Substitutions in a minibinder against a Hymenobacter phenylalanine-tRNA ligase class II N-terminal domain-containing protein

Target sequence, possibly one domain of the protein: MTVPTFDFSALDTKAACDEALTPARALLKDLTNRDINLDYRGDKAETRADNAKNTLIGVQSRLDGVNDQLADLPAGTSRRRLELEAEQARLVAQQKELALRGASGAAQALAELAEVRTEAELEVVTAFVTQLEAHRETRTA

Starting binder, 76 residues: DDDDDEAVDAFPAMSDPALKAFLAAFLGENLVFIVRQLASRFARRARRRGEEGEADESFISRLMKLAQEIVKKRKK

Predicted structure:
Amino acid sequence: MTVPTFDFSALDTKAACDEALTPARALLKDLTNRDINLDYRGDKAETRADNAKNTLIGVQSRLDGVNDQLADLPAGTSRRRLELEAEQARLVAQQKELALRGASGAAQALAELAEVRTEAELEVVTAFVTQLEAHRETRTA
Amino acid sequence: DDDDDEAVDAFPAMSDPALKAFLAAFLGENLVFIVRQLASRFARRARRRGEEGEADESFISRLMKLAQEIVKKRKK
């Protein structure tokens, strides 16, 4: 599996790198804590399945609205499209998680999906911090 | 918990050039990922904080504007 790569050309001084590292390290800590909590909560998947059915209708309605707005936008990339695609991705992930919780055999699969998703996010931010720290050390200013 | 609040304050305090430089490091779909993560985190915090959450909502607006600028620059 390929480690994510980044373009740090805009972060060309130690001070600029530090300005990015502070918030990036905070995000890494948040994601690390979330990963630990998902391991703990794997045993509670059945309780979440019942709650997921009740919530799914609301998520489906919001996703329908986002899809309608995306269909109305011009082709190509824009600020509005980026915002809608980010919301769409969040809602699709939520919908899939909720649908899996509603299935009688889905508890383990849902927990595994949440762990895989959190691990992928953690991998990206870990690589960012690690590579930015290395980039920082190459800066003379 | 207190550590989380201190670190999260660093994002809203970033200048637009610094925030843009941070976002510009994320290539391709990783830009969508980081924008989604930050927007979700700060939208949730703004909801919890009431009037104090105005800075978080302003940060989200800045985040979206700067991300669009990066995407537009990447188009030919």

The site on the target combines an N-terminal loop, P4 to L11, with helical stretches at E19 to R34 and R117 to F128. It offers nonpolar side chains such as F6, P23, V124 and F128, along with the acidic D30 and E121. All structures and binding outcomes here are computational predictions, and none has been measured. Substitutions are in the binder, and each variant is compared with the baseline, the leading design at that point.

1. A18W/A21S/K75R ranks far worse than the starting design. In helix 2, binder A18 grazes target E19 and binder A21 rests against target A10, while binder K75 makes no consistent contact. Added bulk at 18 or polarity at 21 could be responsible, but the variant has no reliable pose to inspect.

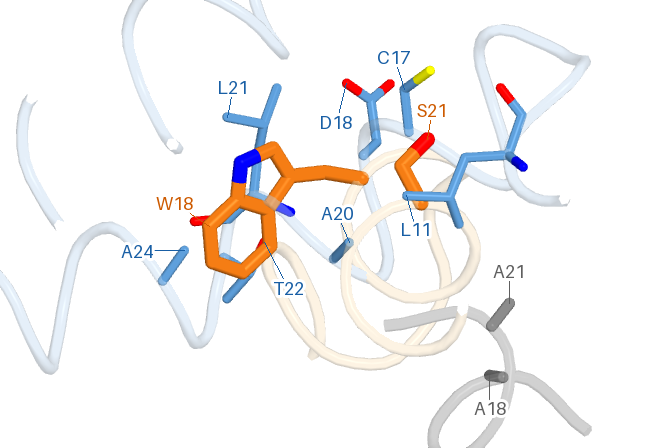
A18W and A21S overlaid on the baseline pose near target L11, C17 and A20, with old side chains gray, new ones orange and target residues blue. Each close-up shows one of several predicted models, with close polar atoms joined by dashes; only those that persist from model to model count as bonds in the text.

2. F11R/Q37N/M64L also scores far below the baseline and cannot be placed confidently. Binder F11 lies against target P23, and binder Q37 against target E121; binder M64 has no regular partner. Trading an aromatic ring for a charge beside proline plausibly costs nonpolar contact, though the shorter side chain at 37 may contribute.

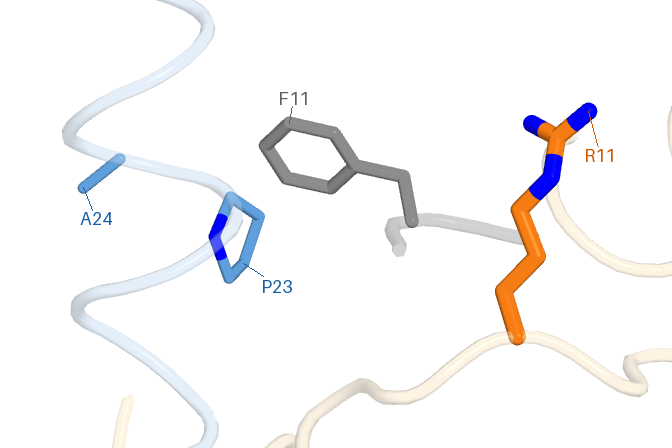
F11R overlaid on the baseline pose, with target P23 and A24.

3. A25N alone is predicted to be strongly deleterious. Binder A25, in helix 2, forms a backbone-to-backbone hydrogen bond with target D7 and fits its methyl group against target F8 and F128. The variant's pose is uncertain, but I infer that a larger, polar side chain fits poorly where the backbones approach so closely.

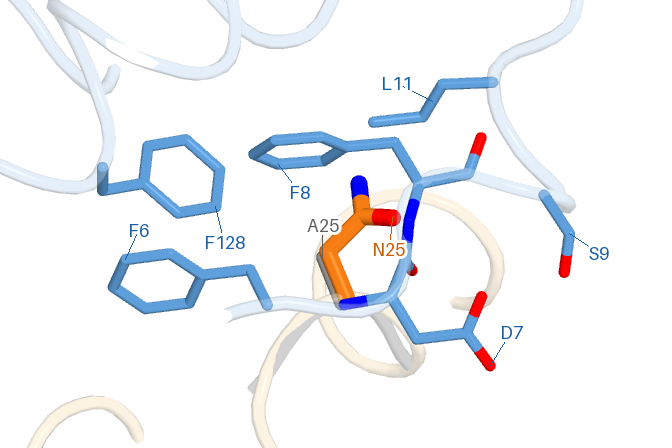
A25N overlaid on the baseline pose, with target F6, D7, F8 and F128 among the residues drawn.

4. With D4G/F26G/A67Y, predicted binding is much weaker, and no dependable pose emerges. Binder F26, in the loop after helix 2, meets target F6 and F128. Glycine removes that ring and loosens the backbone, probably outweighing any relief from removing binder D4's charge near target D30. Binder A67 has no lasting contact.

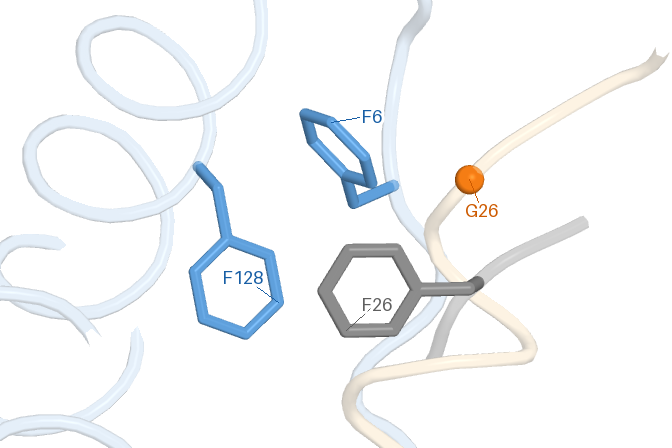
F26G with target F6 and F128.

5. A21P/F22W/I34V ranks far below the baseline, with its placement unresolved. Proline at 21 could disturb helix 2, while tryptophan enlarges binder F22, which sits against target A20 and F128. Binder I34 only brushes target L27. The effects cannot be separated here.

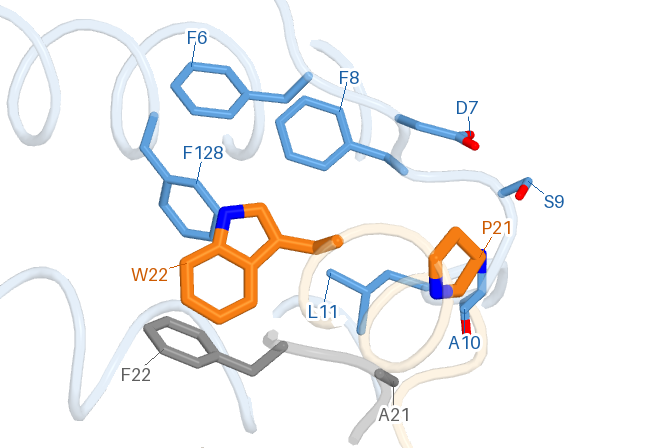
F22W and A21P overlaid on the baseline pose, with target F6 through L11 and F128.

6. A7V/F22N/M64N is predicted to be strongly deleterious and yields no trustworthy pose. Binder A7, in helix 1, touches target A26, and valine keeps that position nonpolar. Asparagine at 22, which offers an amide to target A20 and F128, is the likelier culprit, although the change at 64 could affect the fold.

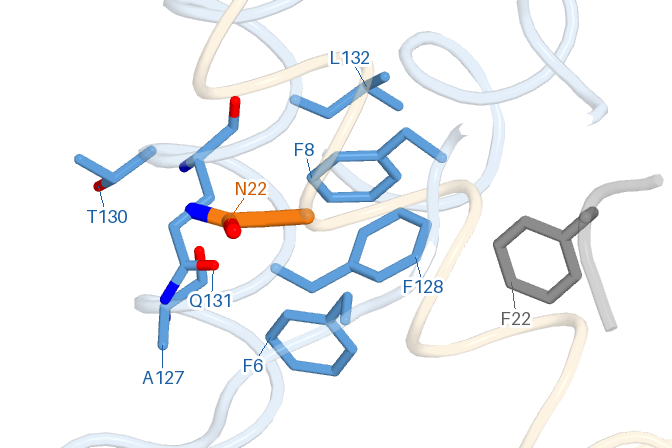
F22N overlaid on the baseline pose, with target F6, F8 and F128 among the residues drawn.

7. F22V/L27F/R41A scores far lower and has no convincing placement. It shrinks the side chain at 22, enlarges binder L27 where it follows target T5, F6 and D7, and removes the salt bridge from binder R41 to target D30. Any of these could matter.

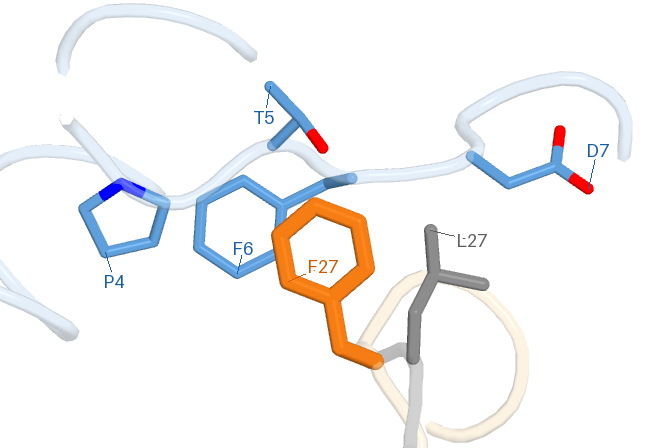
L27F overlaid on the baseline pose, with target P4, T5, F6 and D7.

8. F22W by itself ranks far worse. No reliable pose remains, and this substitution is enough to account for a loss like that of variant 5. The space by target A20 and F128 apparently suits a phenyl ring better than the larger indole.

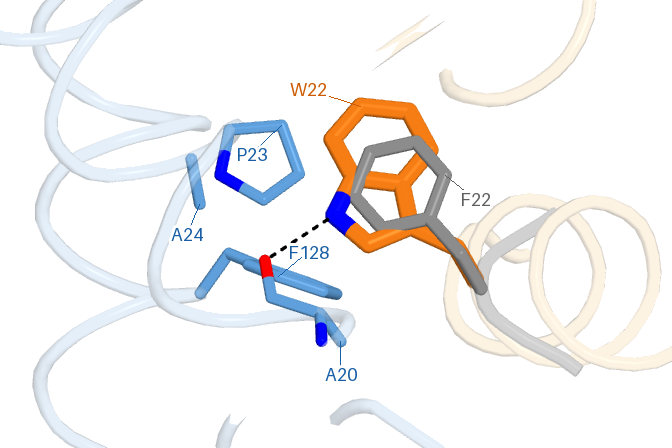
F22W with target A20, P23, A24 and F128.

9. F22L gives weaker predicted binding, a smaller drop than with tryptophan, though the pose is again uncertain. Leucine keeps nonpolar character opposite target A20 and F128 but lacks the flat ring. Together, the substitutions at 22 suggest that size and shape matter as well as hydrophobicity.

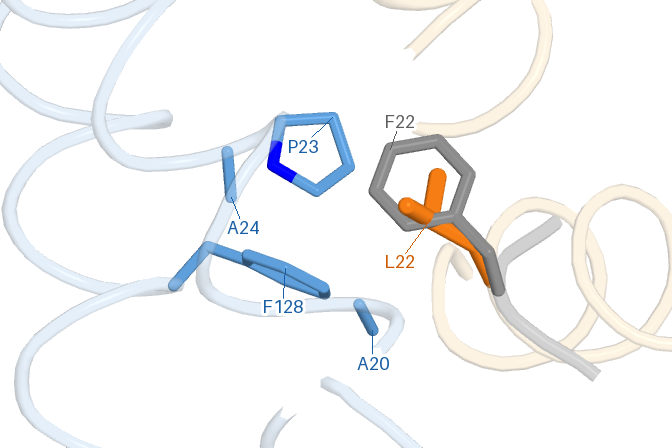
F22L with target A20, P23, A24 and F128.

10. F11Y/R41I/M64F scores below the baseline, still the starting design, and its position on the target is unclear. Tyrosine retains a ring for target P23 but adds a hydroxyl, and isoleucine cannot pair with target D30. Either might explain the decline, as might the added bulk at 64.

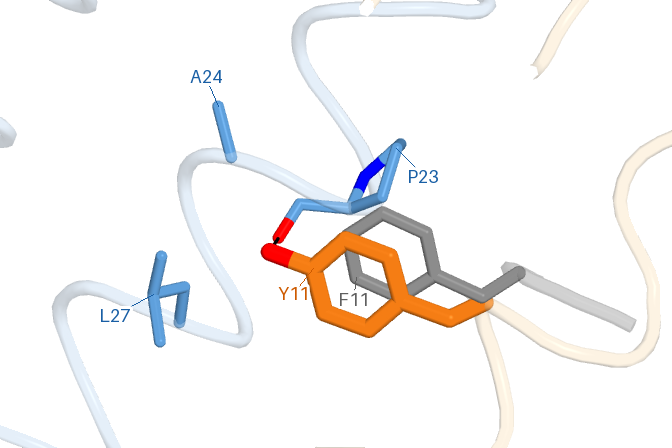
F11Y with target P23, A24 and L27.

11. A10K is predicted to be beneficial and becomes the baseline. In helix 1, alanine touches target P23, whereas lysine reaches target T22 as well, presumably through its long aliphatic stem. The pose shifts, bringing binder E6 against target A26 and taking binder D4 away from the like-charged target D30. Both broader contact and less repulsion may help.

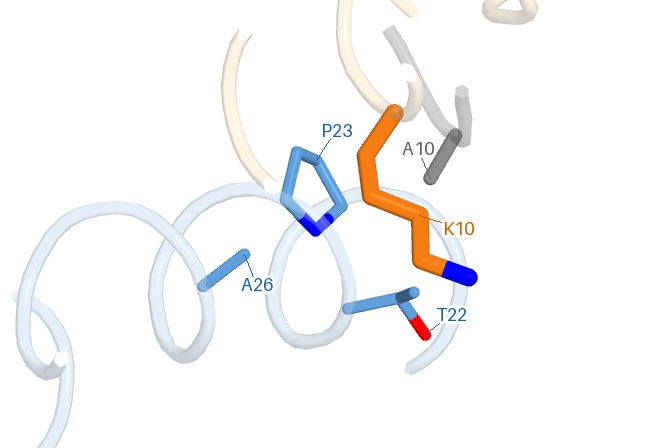
A10K with target T22, P23 and A26.

12. A24H/F26L/R41Q ranks far worse than this new baseline, without a credible pose. Binder A24 lightly touches target D7 and A10, so histidine may crowd them. Leucine removes the ring facing target F6 and F128. Glutamine gives up the salt bridges that binder R41 now makes to target D30 and E121, although it also removes a positive charge near target R34.

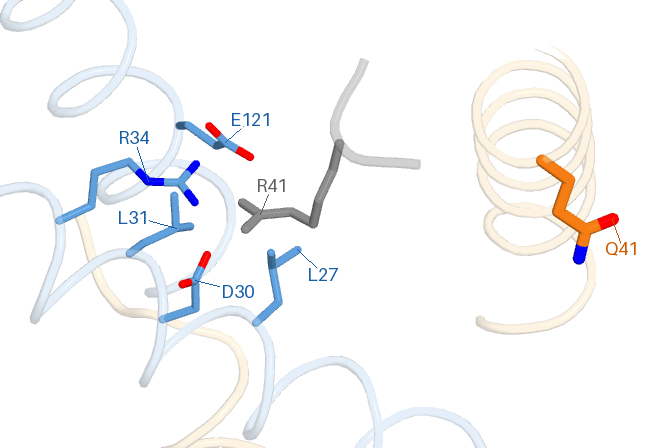
R41Q overlaid on the baseline pose, with target L27, D30, L31, R34 and E121.

13. A7V/F33M/Q37M scores above the baseline and is carried forward. Binder V7 keeps alanine's contacts with target A26 and L27 and adds target D30. In helix 3, binder M33 preserves the contacts with target A120, E121 and V124, while binder M37 extends beyond target E121 to target L27 and L31. Elsewhere, binder F26 and N30 gain target V124 and binder L27 gains target T5, but binder E6 and A21 lose target A26 and A10, respectively. Flexible, nonpolar methionine reaching the leucines is an attractive explanation, though no substitution is isolated.

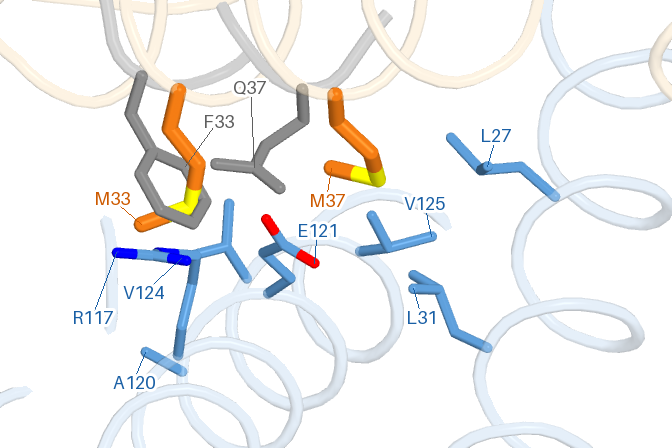
F33M and Q37M with target L27, L31, A120, E121 and V124 among the residues drawn.

14. With D2P/E6R/L27P, predicted binding is stronger again, and all three substitutions join the baseline. Binder P2, like the aspartate before it, has no stable contact, and position 6 still only skims target A26. Binder P27 keeps target T5 and F6 but loses target D7. Binder A25 gains target F128 and binder N30 gains target P4, while binder M33 loses target A120. Proline may stiffen the loop, or a less acidic N-terminus may suit the target; the contacts do not settle it.

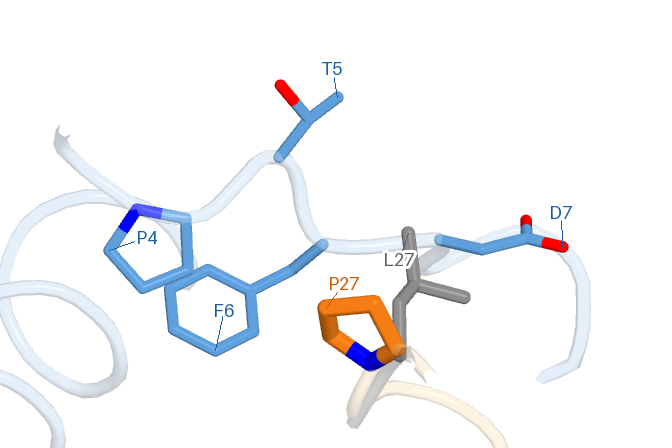
L27P with target P4, T5, F6 and D7.

15. D4S/N30L/K65R is predicted to be neutral and is not kept. Leucine at 30 meets target P4 and V124 just as asparagine does, and positions 4 and 65 remain without persistent contacts. Binder F26 loses target V124 and binder M37 loses target L27, perhaps offsetting any benefit of a more hydrophobic side chain.

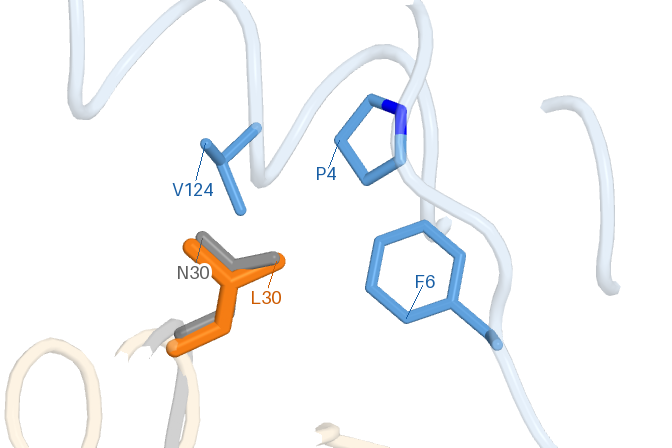
N30L with target P4, F6 and V124.

16. V8A/F42L/S61E ranks far worse. None of these positions consistently touches the target, before or after. Binder D4 now approaches target D30 and binder R6 approaches target K29, both like-charge pairings, while binder P27 gains target P4. The substitutions may alter the binder's internal packing, but the contacts hardly explain so large a loss.

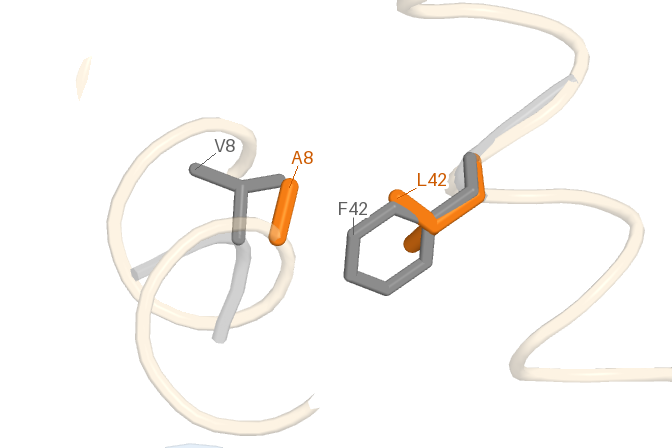
V8A and F42L, with no target residue close enough to be drawn.

17. V7N/F11V/A18H is predicted to be strongly deleterious, leaving the pose in doubt. Binder V7 contacts target A26, L27 and D30, and binder F11 covers target P23 and L27. Making one polar and the other smaller probably erodes the nonpolar face of helix 1. Histidine also adds bulk near target E19.

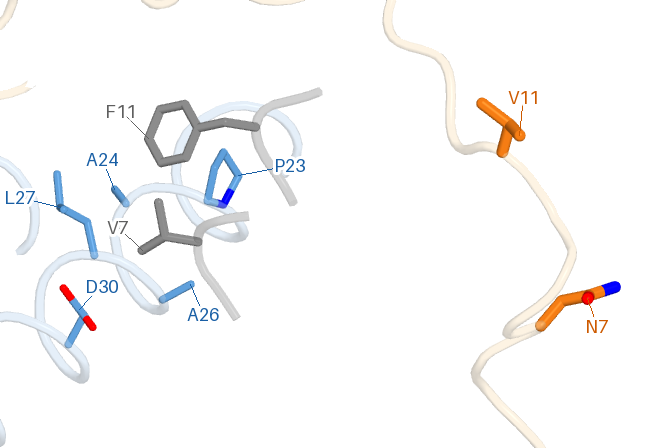
V7N and F11V overlaid on the baseline pose, with target P23, A24, A26, L27 and D30.

18. K10R/A18V/F22W scores far below the baseline and cannot be positioned with confidence. Arginine replaces the lysine lying along target T22, P23 and A26, and valine enlarges the residue near target E19. F22W, opposite target A20 and F128, already caused a large drop alone, so little can be concluded about the other two.

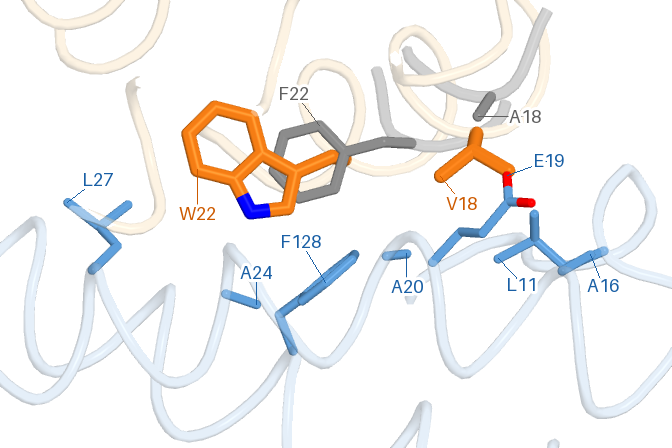
F22W and A18V with target L11, E19, A20 and F128 among the residues drawn.

The best design overall is variant 14, carrying D2P/E6R/A7V/A10K/L27P/F33M/Q37M. It ranks far better than the start, and its interface is predicted with confidence.

Final sequence: DPDDDRVVDKFPAMSDPALKAFLAAFPGENLVMIVRMLASRFARRARRRGEEGEADESFISRLMKLAQEIVKKRKK

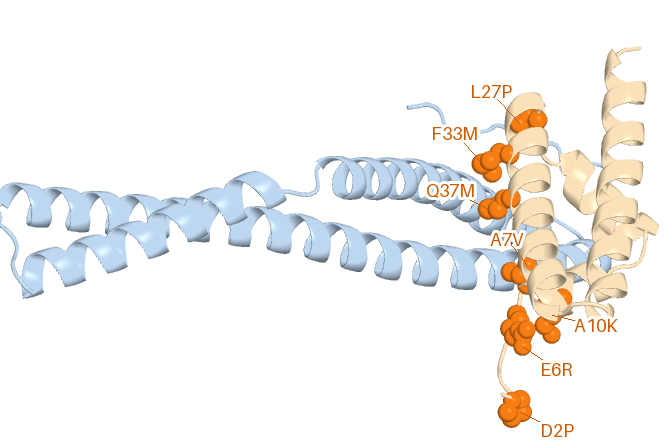
The final complex, with the target pale blue, the binder pale orange and side chains that differ from the start as orange spheres.

The predictions favor a largely nonpolar interface with a closely fitted center. The clearest preferences are phenylalanine at binder 22, against target A20 and F128, and alanine at binder 25, whose backbone bonds to target D7. Lysine at binder 10, along target T22, P23 and A26, is favored over alanine.

Less directly, because they were changed only in combinations, the predictions support binder V7 and F11 over the target surface from P23 to D30, the ring of binder F26 against target F6, V124 and F128, and binder P27 beside the target's N-terminal loop. They likewise support methionines at binder 33 and 37, spanning target L27, L31, E121 and V124, and binder R41 paired with target D30. Binder R36 and R44 remain near the like-charged target R117 and R34, and neither was varied.

The predictions argue against tryptophan or leucine at binder 22 and asparagine at 25. More tentatively, they disfavor losing the rings at 11 and 26, removing the charge at 41, enlarging the alanines of helix 2, and assuming that positions away from the interface can be changed freely.